Side-chain substitutions in a minibinder against ribosomal protein bS16c

The target was small ribosomal subunit protein bS16c.

Target sequence: MVKLRLKRCGRKQRAVYRIVAIDVRSRREGKDLQKVGFYDPIKNQTYLNVPAILYFLEKGAQPTETVQDILKKAEVFKELRLNQPKFN

Starting minibinder sequence: NELKEMLKNNLRIINLNEGESGKKKEPYELPPSGASESERKRRAKKFIMKMAKSSLEYGYTLDEITDLVMWLLGDYYDITEDEVKSYIKEVMNQ

Structure prediction before any mutation:
């Protein structure tokens, strides 16, 4: 199962968050499959690699609640709806 | 490798800024498949300089901005850290 989740990182005294696709079944090898975005809470800015996100959503990836909110604001799910069956 | 090749041709980055009053943010989209490497580099430079200007206002250092740019674009563009630093320094001198 692949999740789209935030991963805290950054330099000293500056916490920023990477948005990554990760396989949760590989706990010990904990490998990120792909970088798909970046959230900077200091600037209140979010950068999204939308084609990468759509690719993983089409493969059944599950965003965490926080990532889902970000994708909703960016209207990413509207693009998925045009190309795929509906999700609920 | 097939995923990276597909993404190189269709990479799109959207900047959502909610902290500025009254301003609408336009998504930043890099050119689709078929664009020349020179056009893709030109648009990447424009994106880098825009992001550097914003980040410098928040007190980010040259190295911090370089790390962010290389993380976002380094897999998709033929750009180097030195090129990115040069663009950021250009903004610093404006």
């Amino acid at each position: 199962m692949v999740k789209l989740r935030l991963k805290r990182c950054g330099r000293k005294q500056r916490a920023v968050y990477r948005i990554v696709a990760i396989d949760v079944r590989s706990r010990r090898e904990g490998k990120d499959l792909q970088k798909v975005g970046f959230y900077d809470p200091i600037k209140n800015q979010t950068y999204l690699n939308v084609p990468a996100i759509l690719y993983f959503l089409e493969k059944g990836a599950q965003p965490t609640e926080t990532v889902q909110d970000i994708l909703k604001k960016a209207e990413v799910f509207k693009e998925l709806r045009l190309n795929q069956p509906k999700f609920n | 490798n097939e995923l990276k090749e597909m993404l190189k041709n269709n990479l799109r980055i959207i900047n959502l800024n909610e902290g500025e009053s009254g301003k609408k943010k336009e998504p930043y989209e890099l050119p689709p498949s078929g664009a020349s490497e020179s056009e893709r580099k030109r648009r990447a430079k424009k994106f880098i300089m825009k992001m550097a200007k914003s980040s410098l206002e928040y007190g980010y250092t040259l190295d911090e901005i370089t790390d962010l740019v290389m993380w976002l674009l380094g897999d998709y563009y033929d750009i180097t850290e030195d090129e990115v630093k040069s663009y950021i320094k250009e903004v610093m001198n404006q």

All structures and outcomes described here were predicted by computation, and none was measured.

The first mutant carried M51L in the binder's second helix, where Met51 lay against Tyr47 on a target strand. It was expected to bind about as well as the starting design, which remained the parent sequence. Leucine met the same ring, suggesting that either hydrophobic side chain could cover it.

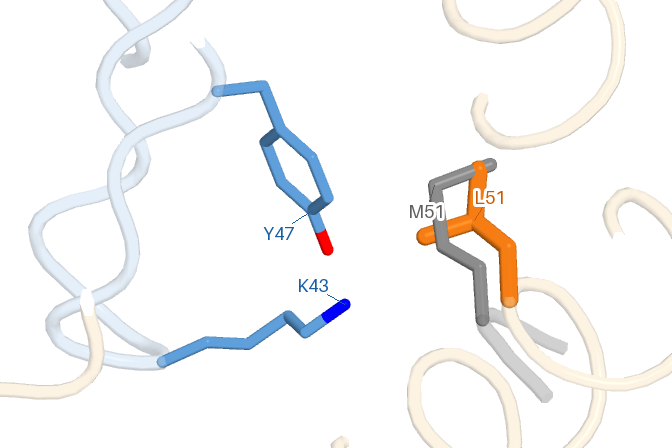
M51L beside target Lys43 and Tyr47, with the old side chain in gray, the new one in orange and target residues in blue. Only one of the repeated predictions is pictured each time, with dashes for its possible hydrogen bonds; only those that persist from model to model count as bonds in the text.

The second mutant combined N15V, K24V, S55D and W71Y. In the binder's strands, Asn15 touched target Tyr47 and Lys24 had no lasting partner. In its helices, Ser55 hydrogen-bonded to target Lys43, and Trp71 lay across target Arg18, Lys35 and Phe38. This mutant was expected to be a stronger binder and became the parent sequence. Val15 reached target Gln45 as well as Tyr47, Val24 grazed target Ala74, and Asp55 formed a salt bridge with Lys43 despite the nearby negative charge of target Asp40. Tyr71 kept the tryptophan's partners and added hydrogen bonds to the target backbone at Ile19 and Gly37. These polar interactions may have helped, but no substitution was tested alone.

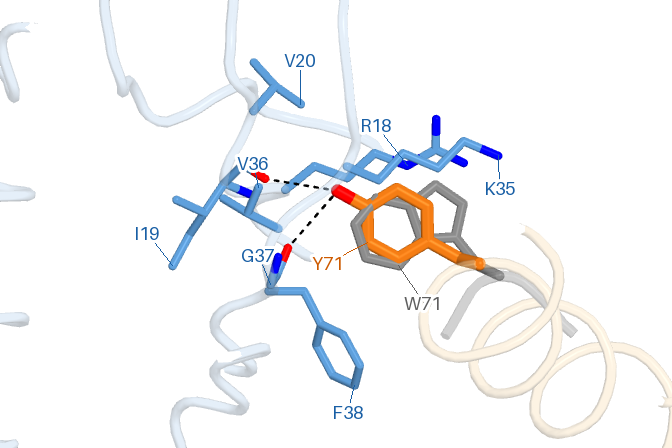
W71Y among target Arg18, Ile19, Lys35, Gly37 and Phe38.

P27L replaced a proline in the binder's second strand that made no persistent contact with the target. The result was expected to be a stronger binder, and the substitution was kept. Leu27 also stayed clear of the target, although binder Gly59 gained a backbone hydrogen bond to target Arg14 and binder Leu68 reached target Val16. Proline restricts the backbone and lacks an amide hydrogen, so its removal may have let the strand settle more favorably.

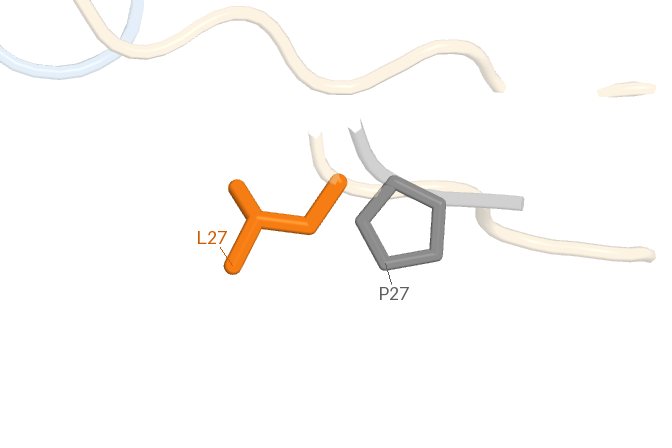
P27L, with no target residue near enough to be shown.

Y58L and D75R were made together. Tyr58, in the binder's second helix, rested on target loop residues Ile42 and Lys43, while Asp75, in a binder loop, formed a salt bridge with target Lys35. The pair was expected to give a weaker binder and was dropped. Leu58 retained Lys43 but lost Ile42, and Arg75 only brushed target Leu33 and Gln34. Either reduced coverage of the loop or the charge reversal near Lys35 could have been responsible.

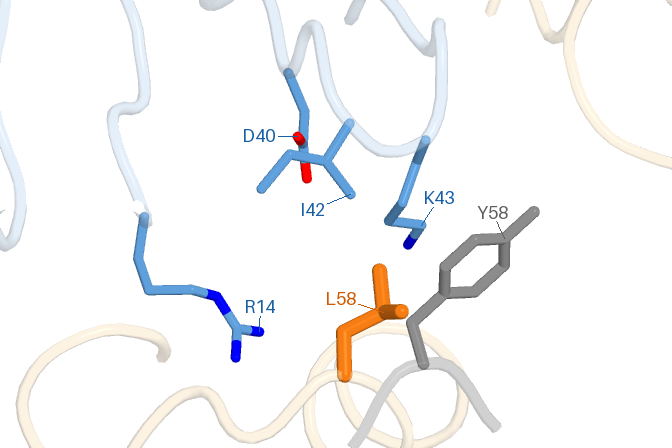
Y58L near target Arg14, Asp40, Ile42 and Lys43.

P31A changed a binder loop proline that had no regular partner on the target. Expected to be a stronger binder, this mutant became the parent sequence. Ala31 made no lasting contact either. Elsewhere, binder Ile13 gained packing against target Leu48 and Asn49, while binder Tyr60 lost its packing against target Asp40. An indirect adjustment of the fold was plausible, but the contacts offered no clear explanation.

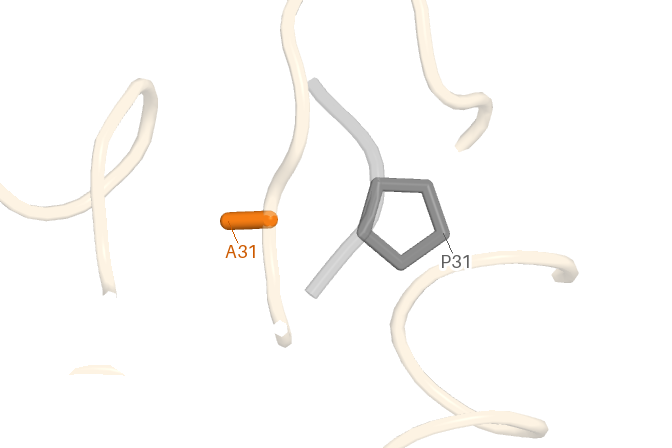
P31A, with no target residue within drawing range.

The next mutant paired K23L with Y60I. Lys23, in the binder's second strand, skimmed target Lys73, and the binder's loop residue Tyr60 lay against target Arg14 and hydrogen-bonded to target Asp40. It was expected to be a stronger binder, so both substitutions were carried forward. Leu23 packed against Lys73, and Ile60 kept Arg14 while giving up the hydrogen bond. Binder Glu64 also switched its salt bridge from target Arg14 to Arg11. Leucine may have suited the hydrocarbon stem of Lys73 better than another positive side chain did, although its effect was not isolated.

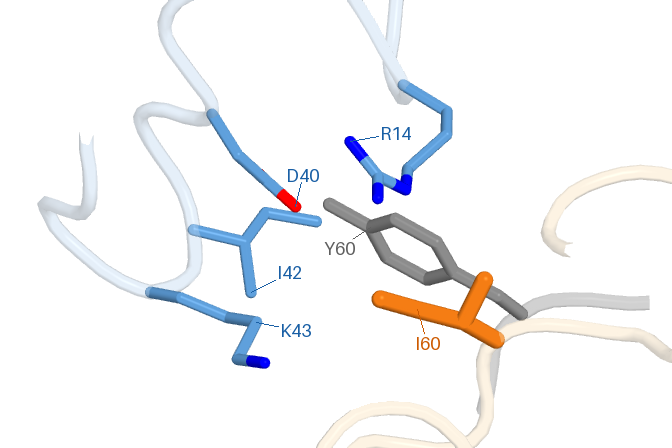
Y60I with target Arg14, Asp40, Ile42 and Lys43.

E29N and I60Y altered binder Glu29, a second-strand residue without a stable target contact, and Ile60, which touched target Arg14. Expected binding was about the same, and the parent sequence was retained. Asn29 found no partner, while the restored tyrosine recovered its hydrogen bond to target Asp40. Unless E29N masked a difference, that bond was worth little, which pointed tentatively to K23L as the source of the preceding gain.

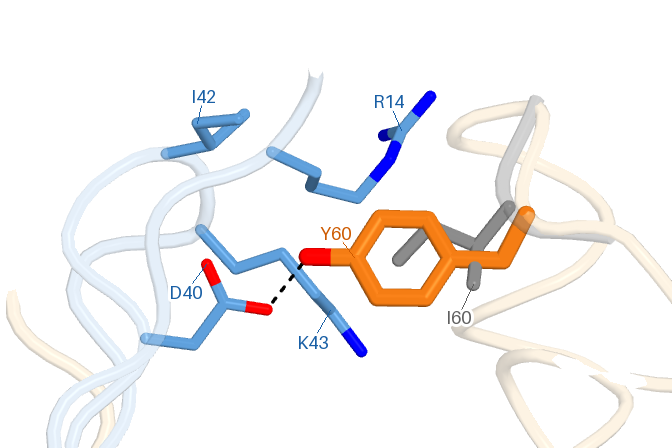
I60Y facing target Arg14, Asp40, Ile42 and Lys43.

Another mutant combined E2S, I14R, Y58V and L68F. Binder Glu2 grazed target Tyr55, Tyr58 covered target Ile42 and Lys43, and Leu68 touched target Phe38. Ile14, in the binder's first strand, paired its backbone with target Leu48 and set its side chain among Leu48, Val50 and Ala74. The mutant was expected to be a much weaker binder and was discarded. No reliable bound arrangement emerged, so new contacts could not be assigned. Placing a charged arginine in the hydrophobic site of Ile14 was a likely cause, though the other substitutions may have contributed.

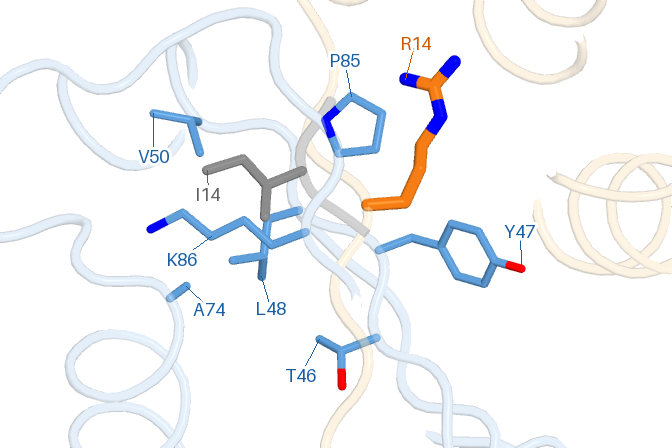
I14R with target residues including Thr46, Tyr47, Leu48, Val50 and Ala74.

L7T, L16F, M51F and E64K were introduced together. Leu7, in the binder's first helix, touched target Pro51 and Ala52. Binder Leu16 paired its backbone with target Thr46 and also met Lys73 and Ala74. Met51 lay on target Phe38 and Tyr47, and Glu64 formed a salt bridge with target Arg11. A weaker binder was expected, and the parent sequence stood. Thr7 lost Ala52, and Lys64 exchanged the salt bridge for a hydrogen bond to target Gln13. Phe51 kept the methionine's partners, while Phe16 additionally reached target Leu48 and Ile70. Wider contact at one position thus did not ensure a better design, and the loss could not be traced to any one substitution.

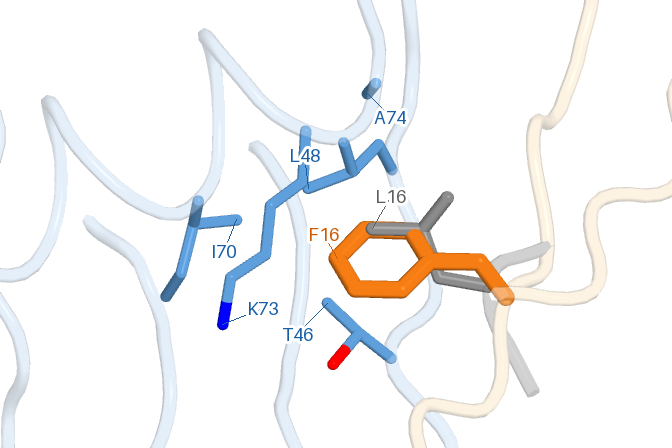
L16F among target Thr46, Leu48, Ile70, Lys73 and Ala74.

E64D shortened the glutamate in the binder's third helix that paired with target Arg11. This mutant was expected to be a much weaker binder and was not kept. It could not be placed on the target with confidence. Aspartate has less reach than glutamate and is less favorable in a helix, either of which might have mattered, but the known contacts did not account for so large an effect.

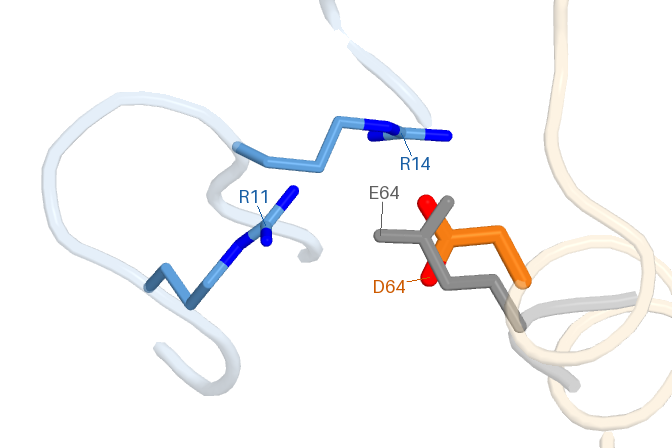
E64D laid onto the parent's pose, near target Arg11 and Arg14.

K50R exchanged one positive side chain for another in the binder's second helix, where Lys50 had no sustained target contact. Expected binding was essentially unchanged, and the substitution was left out. Arg50 likewise found no partner. The salt bridge between binder Glu64 and target Arg11 disappeared without evident cost, suggesting that loss of this bridge alone could not explain the E64D result.

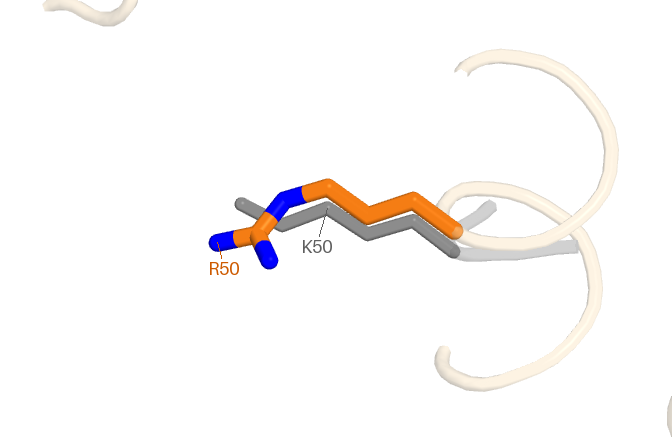
K50R, with no target residue close enough to appear.

M6F affected the binder's first helix, where Met6 rested against Pro51 and Tyr55 of a target helix. It was expected to yield a much weaker binder and was rejected. The modelling gave no dependable complex. A flexible, unbranched methionine may have fitted a space that could not accept a rigid ring, even though both side chains are hydrophobic.

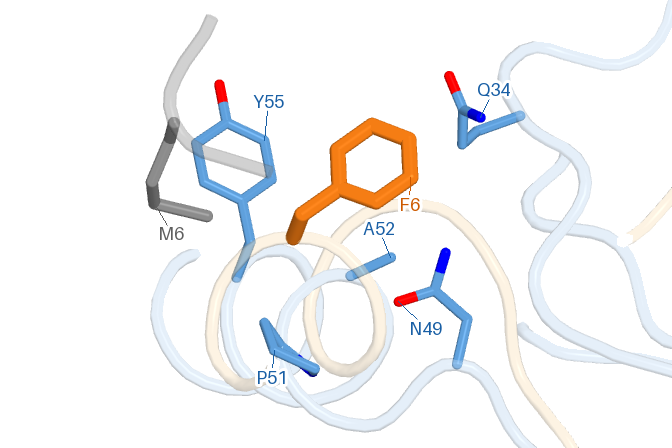
M6F superimposed on the parent's pose, with target Gln34, Asn49, Pro51, Ala52 and Tyr55.

D55W and L72V came next. Binder Asp55 paired with target Lys43 close to Asp40, and Leu72, in the binder's third helix, contacted target Phe38 and Tyr47. The mutant was expected to be a much weaker binder, and neither substitution was retained. Trp55 lay against Phe38, Lys43 and Tyr47 but could form no salt bridge, while the shorter Val72 reached only Phe38. The lost charge pair, crowding by tryptophan and poorer packing at position 72 were all possible causes.

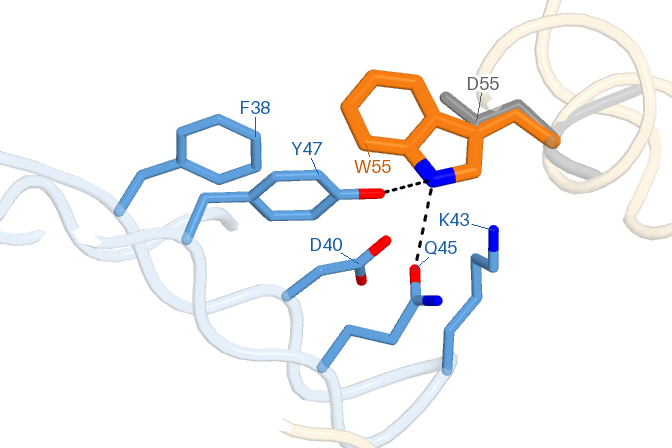
D55W beside target Phe38, Asp40, Lys43, Gln45 and Tyr47.

F47G removed a side chain from the binder's second helix, where Phe47 had leaned on target Tyr47. The mutant was expected to be a weaker binder and was set aside. Glycine made no lasting contact, and packing was also lost between binder Ile14 and target Leu48 and between binder Tyr58 and target Ile42. The ring probably both covered Tyr47 and supported the surrounding structure, and glycine may also have loosened the helix.

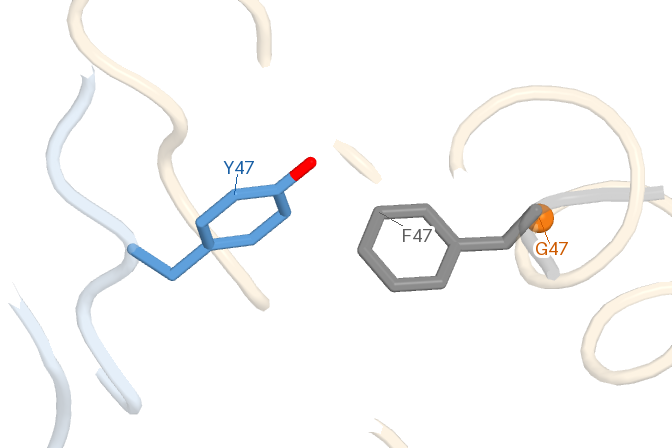
Binder substitution F47G opposite target Tyr47.

I14S was combined with D55R. Binder Ile14 had occupied the patch formed by target Leu48, Val50 and Ala74, and Asp55 had formed the salt bridge with target Lys43. A much weaker binder was expected, so the parent sequence was unchanged. No trustworthy placement on the target was obtained. Serine would cover the hydrophobic patch poorly, and arginine would bring positive charge toward Lys43. The result agreed with the earlier losses on replacing Ile14 or Asp55, although neither residue was ever changed alone.

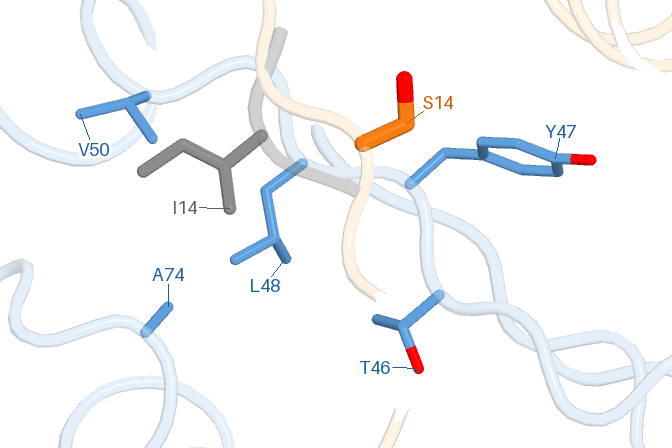
I14S with target Thr46, Tyr47, Leu48, Val50 and Ala74.

E2L and L3E swapped neighboring residues in the binder's first helix. Glu2 had made glancing contact with target Tyr55, whereas Leu3 lay against target Gln34, Tyr55 and Phe56. The mutant was expected to be a comparable binder and was not adopted. Leu2 had no consistent partner, and Glu3 replaced the leucine's packing with a hydrogen bond to Tyr55. Hydrophobic contact at this end of the helix therefore appeared replaceable.

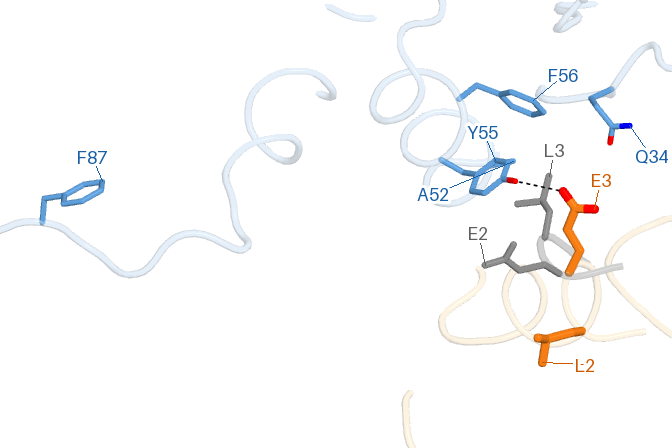
L3E and E2L near target Gln34, Ala52, Tyr55, Phe56 and Phe87.

A further mutant carried E2K, L3E, L7A and L72A. Binder Glu2 skimmed target Tyr55, Leu3 touched target Gln34, Tyr55 and Phe56, Leu7 covered target Pro51 and Ala52, and Leu72 met target Phe38 and Tyr47. It was expected to be a much weaker binder and was discarded. Lys2 had no regular contact and Glu3 lay against Tyr55, while Ala7 and Ala72 scarcely reached Pro51 and Phe38, respectively. Binder Tyr71 also lost its hydrogen bond to target Ile19. Since L3E had been tolerated alongside E2L, the truncation of Leu7 and Leu72 was the likelier cause.

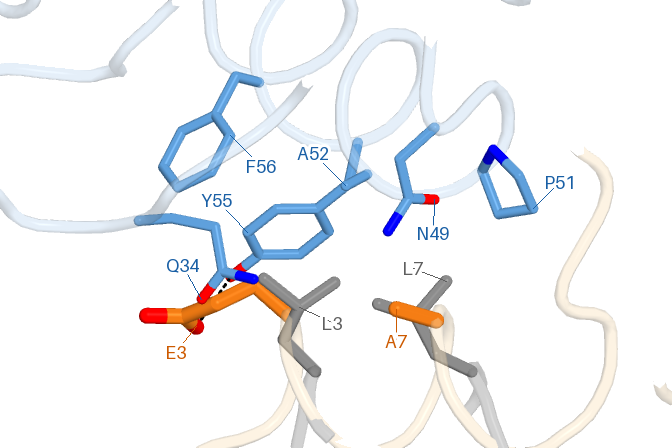
L3E and L7A with target Gln34, Asn49, Pro51, Ala52, Tyr55 and Phe56.

The best design overall was the parent sequence established by the sixth mutant. It carried N15V, K23L, K24V, P27L, P31A, S55D, Y60I and W71Y, had a confidently predicted interface, and was expected to be a much stronger binder than the starting design.

Final minibinder sequence: NELKEMLKNNLRIIVLNEGESGLVKELYELAPSGASESERKRRAKKFIMKMAKSDLEYGITLDEITDLVMYLLGDYYDITEDEVKSYIKEVMNQ

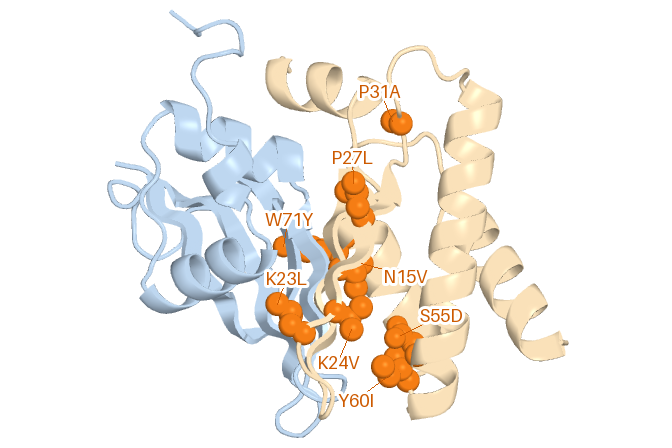
The final complex, with the target in pale blue, the binder in pale orange and side chains that differ from the start as orange spheres.

Taken together, the predictions favored a binder that paired a strand with the target and covered the neighboring hydrophobic surfaces with helices. Binder Arg12, Ile14, Leu16 and Glu18 made backbone hydrogen bonds to target Val50, Leu48, Thr46 and Asn44, respectively, and position 14 appeared to need a hydrophobic side chain. Target Phe38 and Tyr47 were covered by large nonpolar residues at binder positions 47, 51, 68 and 72, with methionine and leucine about equally suitable at 51. Against the target helix at Pro51, the favored binder residues were a flexible Met6 and a full-length Leu7.

Around this core, the favored design placed Asp55 beside target Lys43, Tyr58 over target Ile42, Tyr71 within hydrogen-bonding reach of the target backbone and Leu23 against target Lys73, although the evidence for each came from combined substitutions. Single substitutions supported replacing binder Pro27 and Pro31 and keeping glutamate over aspartate at 64, while positions 2, 3, 50 and 60 seemed more tolerant. The predictions disfavored phenylalanine at binder position 6 and glycine at 47, along with combinations that put a polar or charged residue at 14, a bulky or positive one at 55, or shorter side chains at 7, 58 or 72.